Nanobody variants against a PilZ domain protein

How can a nanobody grip a surface where acidic and basic side chains lie among hydrophobic ones, across both loops and strands? It must cover the greasy patches without leaving buried polar groups short of partners. That is the problem posed by this site on a PilZ domain-containing protein from Sphingomonadaceae. Nothing here has been assayed: all structures and effects on binding are a model's predictions.

Target sequence: MGVTILCEVRQGTRPWKMARLEDLSPGGFRIAWFPEARPELPLRIRIPGMQLLTARICWERDAVIGCEFEAPLHIAVFEHIVQSTQTA

Starting nanobody: EVQLLESGGGEVQPGGSLRLSCAASGFTFSNYFMSWYRQAPGKQREWVSYIYKNGETDYAESVKGRFTISRDNAKNTLYLQMSSLRAEDTAVYYCAKASSRESSDGTKSFTIVWGQGTLVTVKP

Backbone model:
């Protein structure tokens, strides 16, 4: 069962924009709608109260992208993200 | 085939400068975005800078104002000019190039070709 969160992302000098990170795990995630991706650039991820995260784009199909974190998140960090961004 | 050969690393004192080079071969250099990454001992590999085909650049916050990425398409060479070096800049620095492959269903897969790395050590 996948985890989904909403957070801000950007590549390069583009403005931050909201994205839905789906199938989130300590290793990666996908974004079901991310048109005009620049696959060669890091994806920067901003979650309030946390250090910026960095991922890379591994694949793209249509406007869907699959991403992995530069290094897998520590499990405690992942659990914190889920708790702090997925409120009932 | 694709080769990325970094050089220019070494030991420097705090506040010092180094210029890293990455000699590229096996592809049309001018057609690709190029990047520098670094990895300190025991830490995650992190993005440092990129330079677009058109010369546009960006930098990680930790290096803005101190590092300058550049390229010479005639020499197939990527550069990273580092100045005002600090202990936290100690790392192996990697030149990086993205490649893509398209499957019949329209999925594009992206891989990163890494150089061997060059060690930069900022001594206390």
């Amino acid at each position: 069962m996948g985890v989904t969160i909403l957070c801000e992302v950007r590549q390069g000098t583009r403005p931050w924009k909201m994205a839905r990170l789906e199938d989130l795990s300590p290793g990666g995630f996908r974004i079901a709608w991310f048109p005009e991706a620049r696959p060669e650039l890091p994806l920067r991820i901003r979650i309030p109260g946390m250090q910026l995260l960095t991922a890379r784009i591994c694949w793209e199909r249509d406007a869907v992208i699959g991403c992995e974190f530069e290094a897998p998140l520590h499990i405690a960090v992942f659990e914190h993200i889920v708790q702090s961004t997925q409120t009932a | 085939e694709v080769q990325l050969l970094e050089s220019g690393g070494g030991e420097v004192q705090p506040g010092g400068s180094l210029r890293l080079s990455c000699a590229a071969s096996g592809f049309t250099f001018s057609n690709y975005f190029m990047s520098w990454y670094r990895q300190a001992p025991g830490k995650q590999r992190e993005w440092v800078s990129y330079i677009y085909k058109n010369g546009e650049t960006d930098y990680a916050e930790s290096v803005k104002g101190r590092f300058t990425i550049s390229r010479d398409n005639a020499k197939n060479t990527l550069y990273l000019q580092m100045s005002s070096l600090r202990a936290e800049d100690t790392a192996v620095y990697y030149c990086a190039k993205a490649s893509s492959r398209e499957s019949s269903d329209g999925t594009k897969s992206f891989t990163i070709v890494w150089g061997q790395g060059t060690l930069v050590t900022v001594k206390p």

Numbering is sequential along each chain, not by an antibody scheme. Residues belong to the binder unless marked as the target's. Each variant is built from and compared with the incumbent, the best design so far, and its edits carry forward only if it takes that place.

Q: Y52 in CDR2 lies against target R38 and L41, hydrogen-bonding to the arginine. K108 in CDR3 pairs its backbone with that of target E60. What follows from Y52→N with K108→Y?

A: Predicted binding is reduced. The variant cannot be placed reliably on the target. A backbone bond needs no lysine, so the old contacts leave the cause unclear.

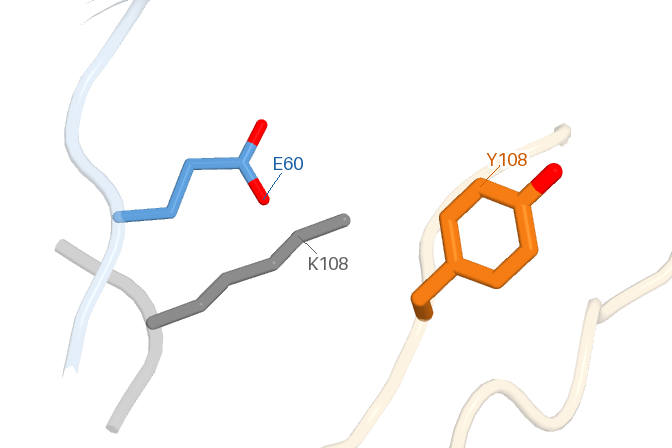
K108→Y near target E60, overlaid on the incumbent's pose, with the old side chain gray, the new one orange and the target blue. Each close-up shows one of several predicted models, with close polar atoms joined by dashes; the description keeps to bonds found in a majority of the models.

Q: E56 in CDR2 grazes target T13, and G106 in CDR3 brushes target E60 and R61. What do E56→A and G106→L do?

A: Computed binding goes down, and no dependable pose emerges. The loop may need glycine's flexibility, though neither edit is tested alone.

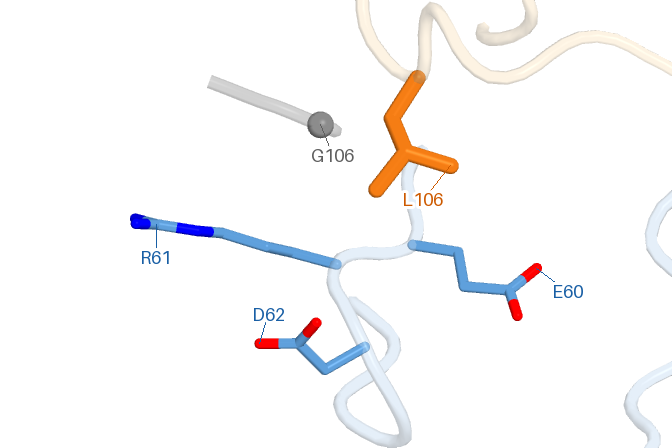
G106→L overlaid on the incumbent's pose, beside target E60, R61 and D62.

Q: D58 in CDR2 and S109 in CDR3 make faint contact, the first with target G12 and the second with target C58 and W59. How does D58→N with S109→D fare?

A: Predicted binding is reduced. The binder's position becomes uncertain, which such marginal contacts do not explain.

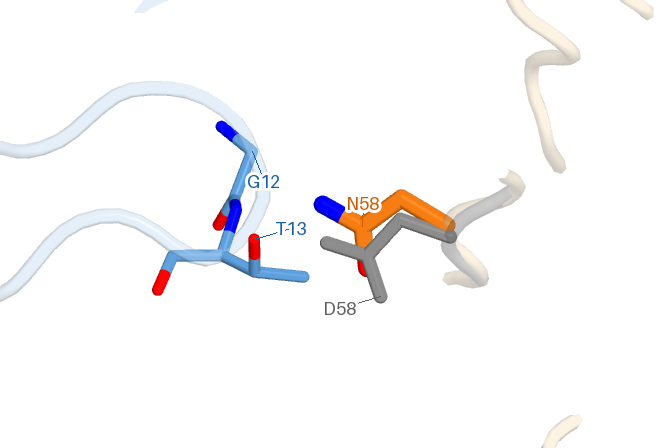
D58→N overlaid on the incumbent's pose, near target G12 and T13.

Q: Y52 meets target R38 and L41, while T57, also in CDR2, skims target T13. What comes of Y52→E with T57→N?

A: Predicted binding is essentially unchanged, and the incumbent stays. E52 forms a salt bridge with target R38, and N57 finds no lasting contact. The charge pair may make up for the lost ring.

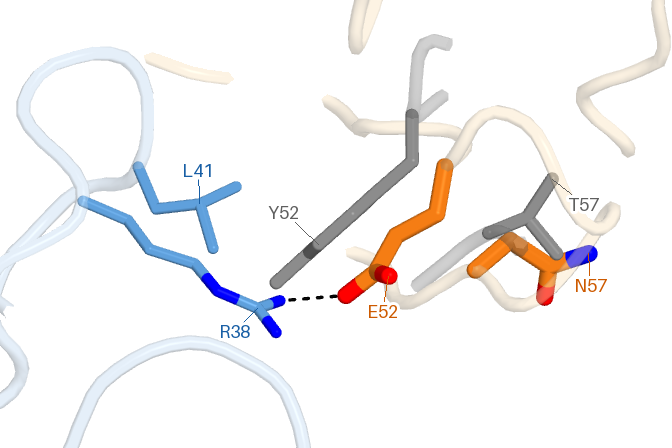
Y52→E and T57→N, with target R38 and L41.

Q: In CDR3, D105 forms a salt bridge with target R61. F110 nestles against target P39 and I57 through E60, with backbone hydrogen bonds to target R56 and C58. What about D105→W with F110→R?

A: Computed binding goes down, with no trustworthy placement. Removing a charge pair and putting arginine in a largely hydrophobic seat could both contribute.

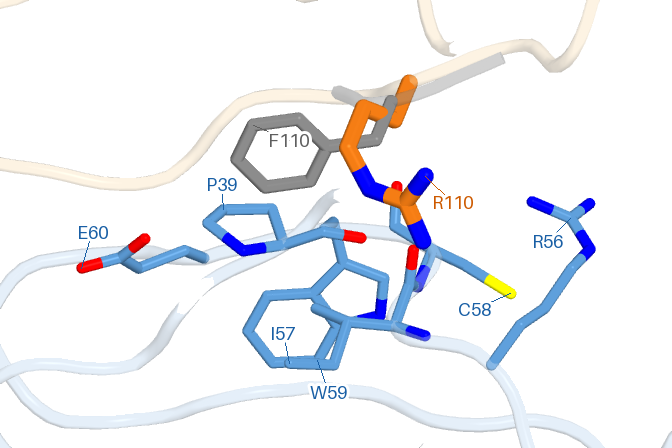
F110→R overlaid on the incumbent's pose, among target P39 and R56 through E60.

Q: D105 pairs with target R61, and T107 in CDR3 rests against target W59 and R61. What is the effect of D105→Y and T107→Y?

A: The pair reduces predicted binding and leaves the pose unsettled. Tyrosine cannot keep the salt bridge, and two rings may crowd the loop.

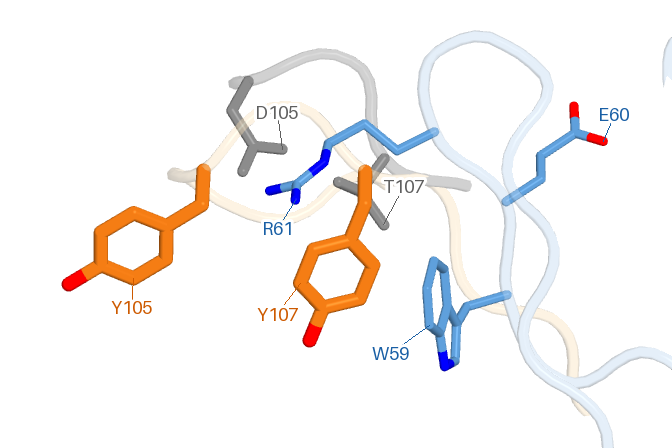
D105→Y and T107→Y, beside target W59, E60 and R61.

Q: Y50 in CDR2 leans on target G12 and L41, and D105 offsets the charge of target R61. What happens with Y50→N and D105→G?

A: Computed binding goes down. No clear binding arrangement is found, perhaps because an aromatic contact and a charge pair are removed together.

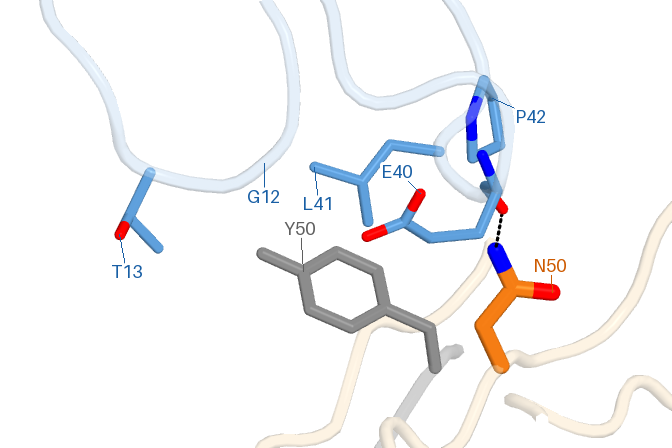
Y50→N among target G12, T13, E40, L41 and P42.

Q: G106 lies at the fringe of target E60 and R61, while F110 sits between target P39 and the I57–E60 strand. How do G106→D and F110→V perform?

A: Predicted binding is reduced, and the complex is poorly defined. Valine probably underfills the ring's space, and aspartate may restrict the loop.

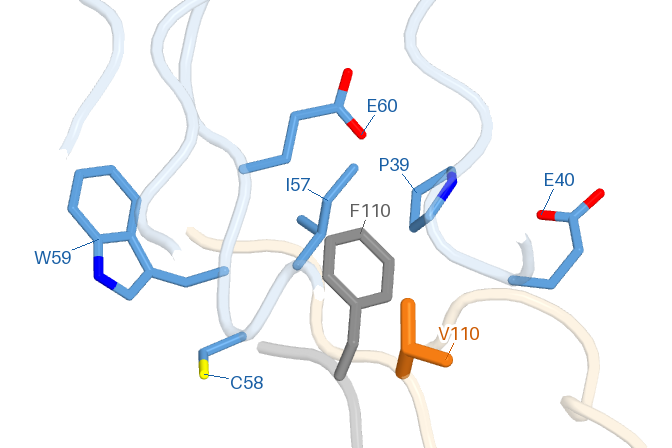
F110→V with target P39, E40 and I57 through E60.

Q: Y52 contacts target R38 and L41, and S109 only brushes target C58 and W59. What results from Y52→D with S109→R?

A: Predicted binding is improved, and this variant becomes the incumbent, carrying both edits forward. D52 has no persistent target contact, and R109 touches as lightly as serine did, so the contacts do not explain the gain.

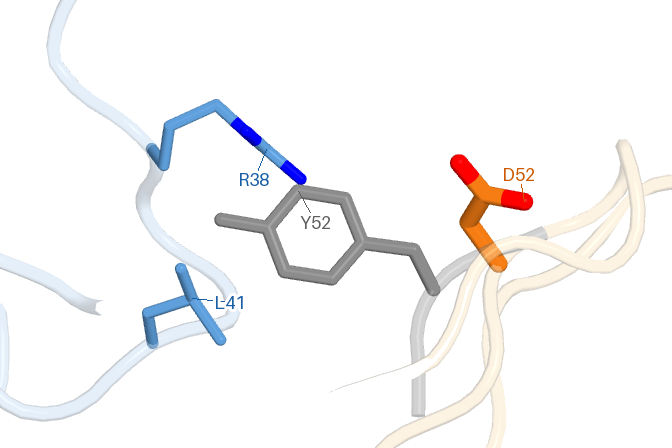
Y52→D near target R38 and L41.

Q: F33 in CDR1 now rests on target E40. F110 lies against target P39 and I57 through E60, pairing backbones with target C58. What do F33→H and F110→Y bring?

A: Computed binding goes up greatly, and both edits pass into the new incumbent. H33 touches target R38 and E40. Y110 keeps the ring's contacts and the backbone bond, and adds a hydrogen bond to target E60. Elsewhere, S35 in CDR1 and framework Y37 gain hydrogen bonds to the backbone of target E40, while framework W47 gains contact with target L41 and loses its backbone bond to target E70. Rings bearing polar atoms plausibly suit this mixed surface, but neither edit can be credited alone.

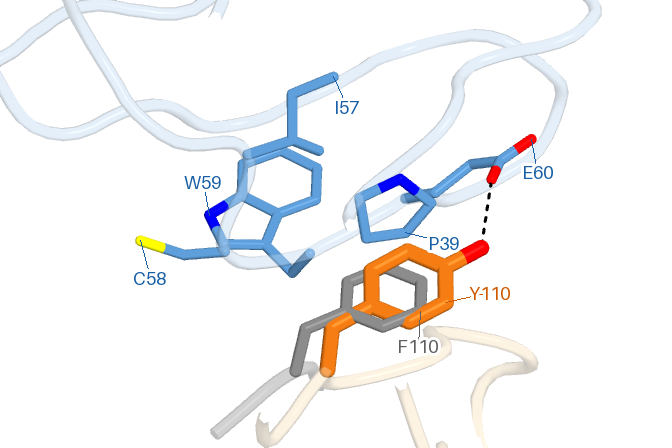
F110→Y against target P39 and I57 through E60.

Q: S35 bonds to the backbone of target E40. Y50 now touches target R38, E40 and L41, hydrogen-bonding to the arginine. What follows from S35→N with Y50→W?

A: Predicted binding is sharply reduced. N35 keeps its bond and W50 its neighbours, but the hydrogen bond to target R38 disappears, as does Y37's to target E40. Although H33 gains a bond to target E40, the larger side chains may disturb a closely fitted polar network.

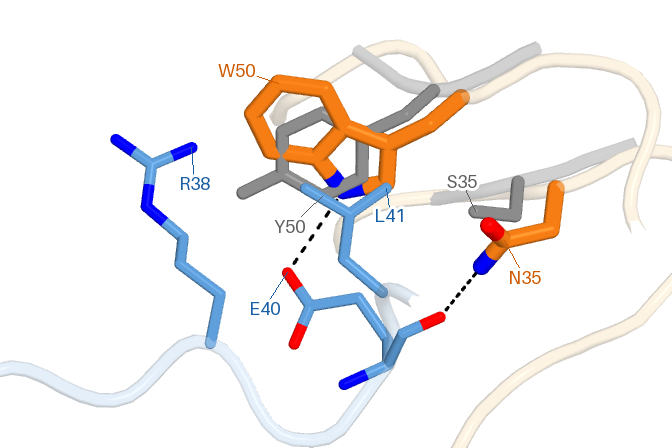
S35→N and Y50→W, with target R38, E40 and L41.

Q: H33 lies against target R38 and E40, and A98 in CDR3 against target P39 and E40. How does H33→A with A98→P fare?

A: Computed binding goes down. Both new residues touch only target E40, and the hydrogen bonds from S35 to target E40 and from D58 to target T13 are lost. A smaller side chain and a stiffer backbone may shift the binder's seating.

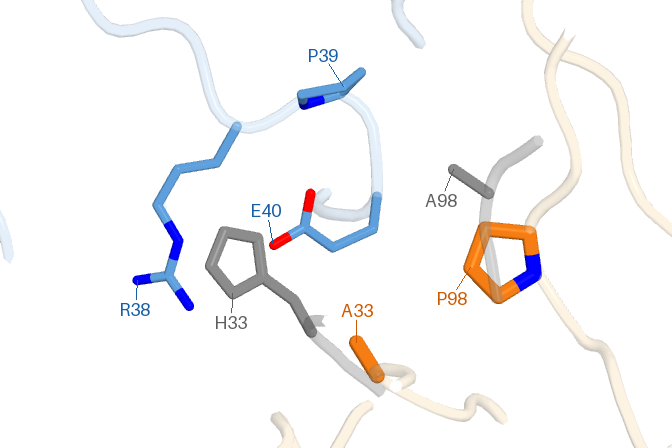
H33→A and A98→P, beside target R38, P39 and E40.

Q: S35 hydrogen-bonds to the backbone of target E40, and T107 touches target W59. What about S35→K with T107→H?

A: There is a large reduction in predicted binding. K35 keeps the bond and H107 also reaches target R61, but Y37 switches from target E40 to target E70, W47 leaves target L41, and Y50 no longer rests against target R38. The long lysine may displace its neighbours.

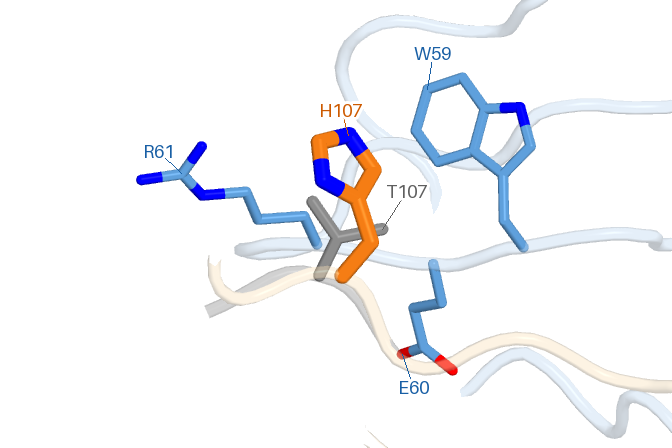
T107→H near target W59, E60 and R61.

Q: H33 meets target R38 and E40, while R109 grazes target C58 and W59. What is the effect of H33→R and R109→M?

A: Computed binding goes down steeply. R33 forms a salt bridge with target E40 but sits close to the positive target R38. M109 settles against target W59, and Y50 loses contact with target E40. Repulsion between the arginines may outweigh the new bridge.

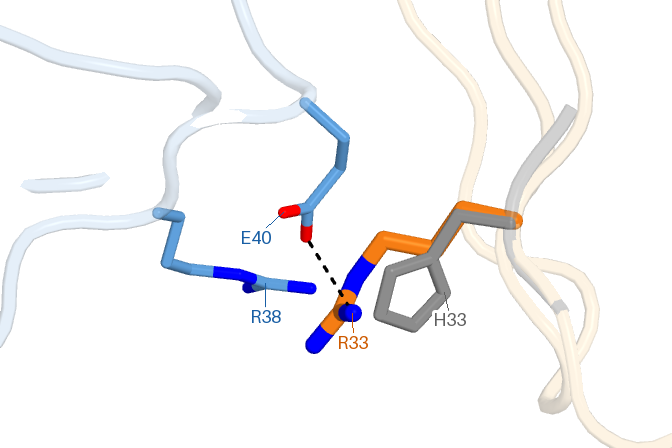
H33→R with target R38 and E40, the incumbent overlaid on the variant's pose.

Q: R109 skims target C58 and W59. Y110 contacts target P39 and I57 through E60, bonding to target C58 and E60. What happens with R109→V and Y110→P?

A: Predicted binding is greatly reduced. V109 remains peripheral, while P110 touches only target P39, I57 and C58 and makes neither hydrogen bond. S35 and Y37 also release target E40, though D52 gains a salt bridge with target R38. Proline lacks both an aromatic ring and a backbone NH, a likely reason.

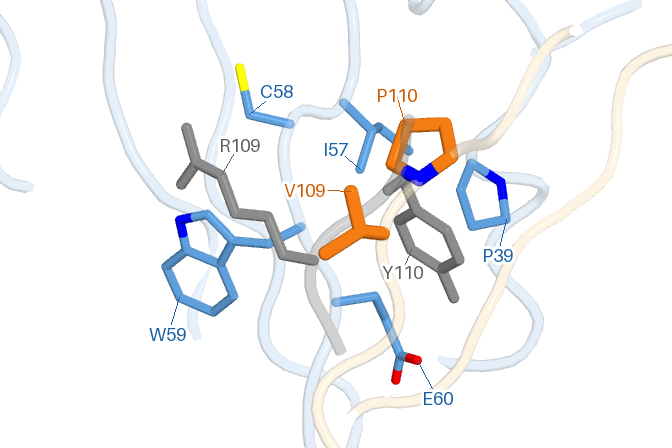
R109→V and Y110→P, with target P39 and I57 through E60.

Q: H33 contacts target R38 and E40, and A98 contacts target P39 and E40. What comes of H33→R with A98→K?

A: Computed binding goes far down, and the binder has no reliable placement. Two long, positive side chains may be too crowded and too near target R38.

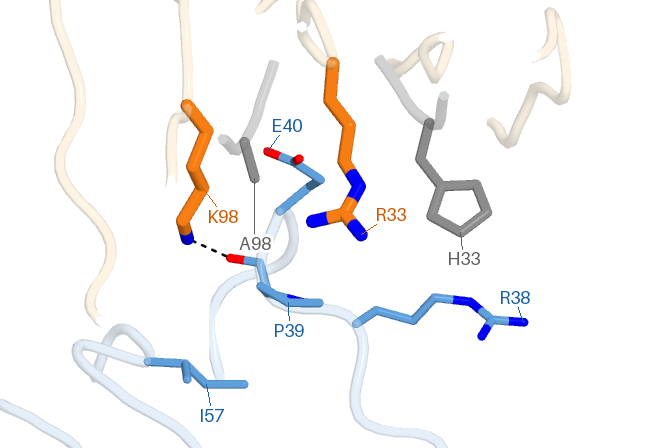
H33→R and A98→K, among target R38, P39, E40 and I57.

Q: H33 sits by target R38 and E40. D58 now touches target G12 and T13, hydrogen-bonding to the latter's backbone. How do H33→D and D58→T perform?

A: They strongly reduce predicted binding. D33 puts a negative charge beside target E40, T58 retains only target G12, and Y37 loses its bond to target E40. Repulsion and lost hydrogen bonds probably both matter.

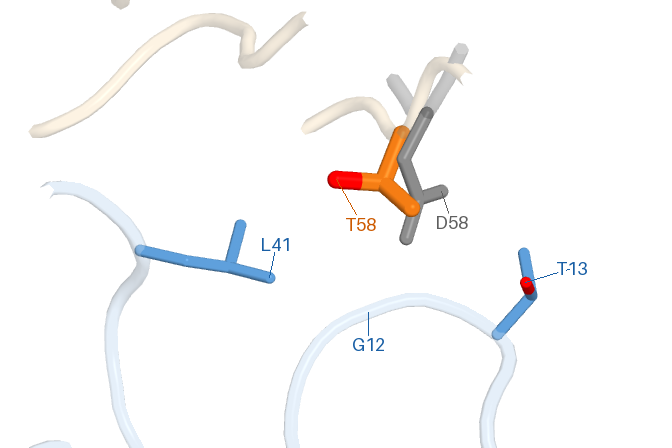
D58→T near target G12, T13 and L41.

Q: S35 bonds to the backbone of target E40, and T107 leans on target W59. What results from S35→R with T107→S?

A: Predicted binding is much reduced, with no convincing pose. Arginine may not fit serine's space, consistent with the other variants that enlarge position 35.

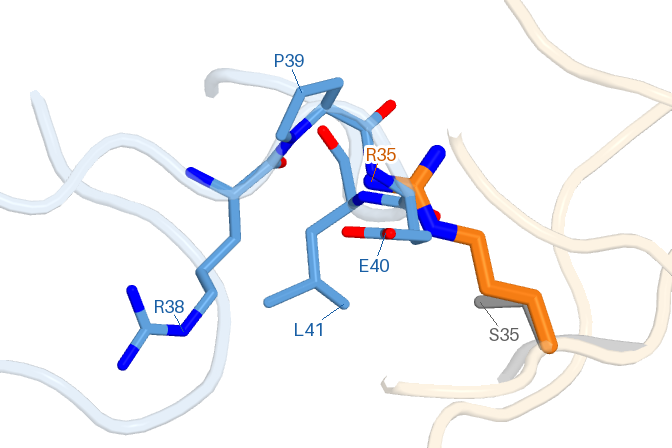
S35→R overlaid on the incumbent's pose, beside target R38 through L41.

Q: Y50 contacts target R38, E40 and L41, while Y110 spans target P39 and I57 through E60. What do Y50→W and Y110→V do?

A: Computed binding goes down markedly. W50 touches only target L41. V110 keeps the backbone bond but reaches only target P39 and C58, and S35 loses its bond to target E40. The smaller contact area and the loss of both tyrosine hydroxyls are likely causes.

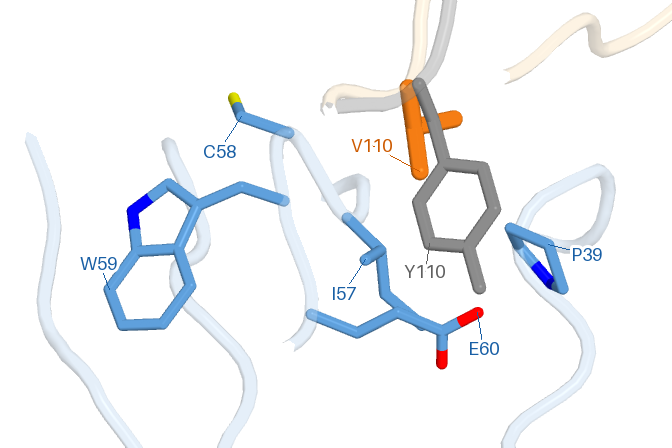
Y110→V with target P39 and I57 through E60.

The best design overall carries F33→H, Y52→D, S109→R and F110→Y. Its predicted binding is greatly improved over the start, and its interface is modelled with moderate confidence.

Final nanobody: EVQLLESGGGEVQPGGSLRLSCAASGFTFSNYHMSWYRQAPGKQREWVSYIDKNGETDYAESVKGRFTISRDNAKNTLYLQMSSLRAEDTAVYYCAKASSRESSDGTKRYTIVWGQGTLVTVKP

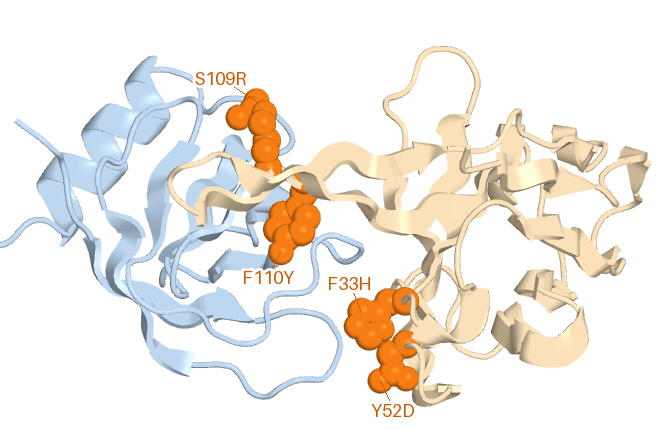
The whole final complex, with the target pale blue, the binder pale orange and side chains that differ from the start as orange spheres.

The predictions favor a binder that holds both the target's R38–P42 loop and its I57–E60 strand, although the paired edits make each single-position preference an inference. Along the strand, they favor tyrosine at 110, which covers hydrophobic surface and hydrogen-bonds to target E60. The backbones of K108 and Y110 pair with target E60 and C58, and T107 rests on target W59.

At the loop, they favor histidine at 33, small residues at 35 and 98, and tyrosine at 50 to bond with target R38. S35 and Y37 hold the backbone of target E40, W47 covers target L41 and P42, and D58 reaches the neighbouring target G12 and T13. D52 and R109 come with a computed gain but have no clear contact role.

The predictions argue against either charge at 33, where target R38 and E40 can each repel one sign. They also disfavor added bulk at 35, tryptophan or asparagine at 50, and loss of the aromatic ring at 110.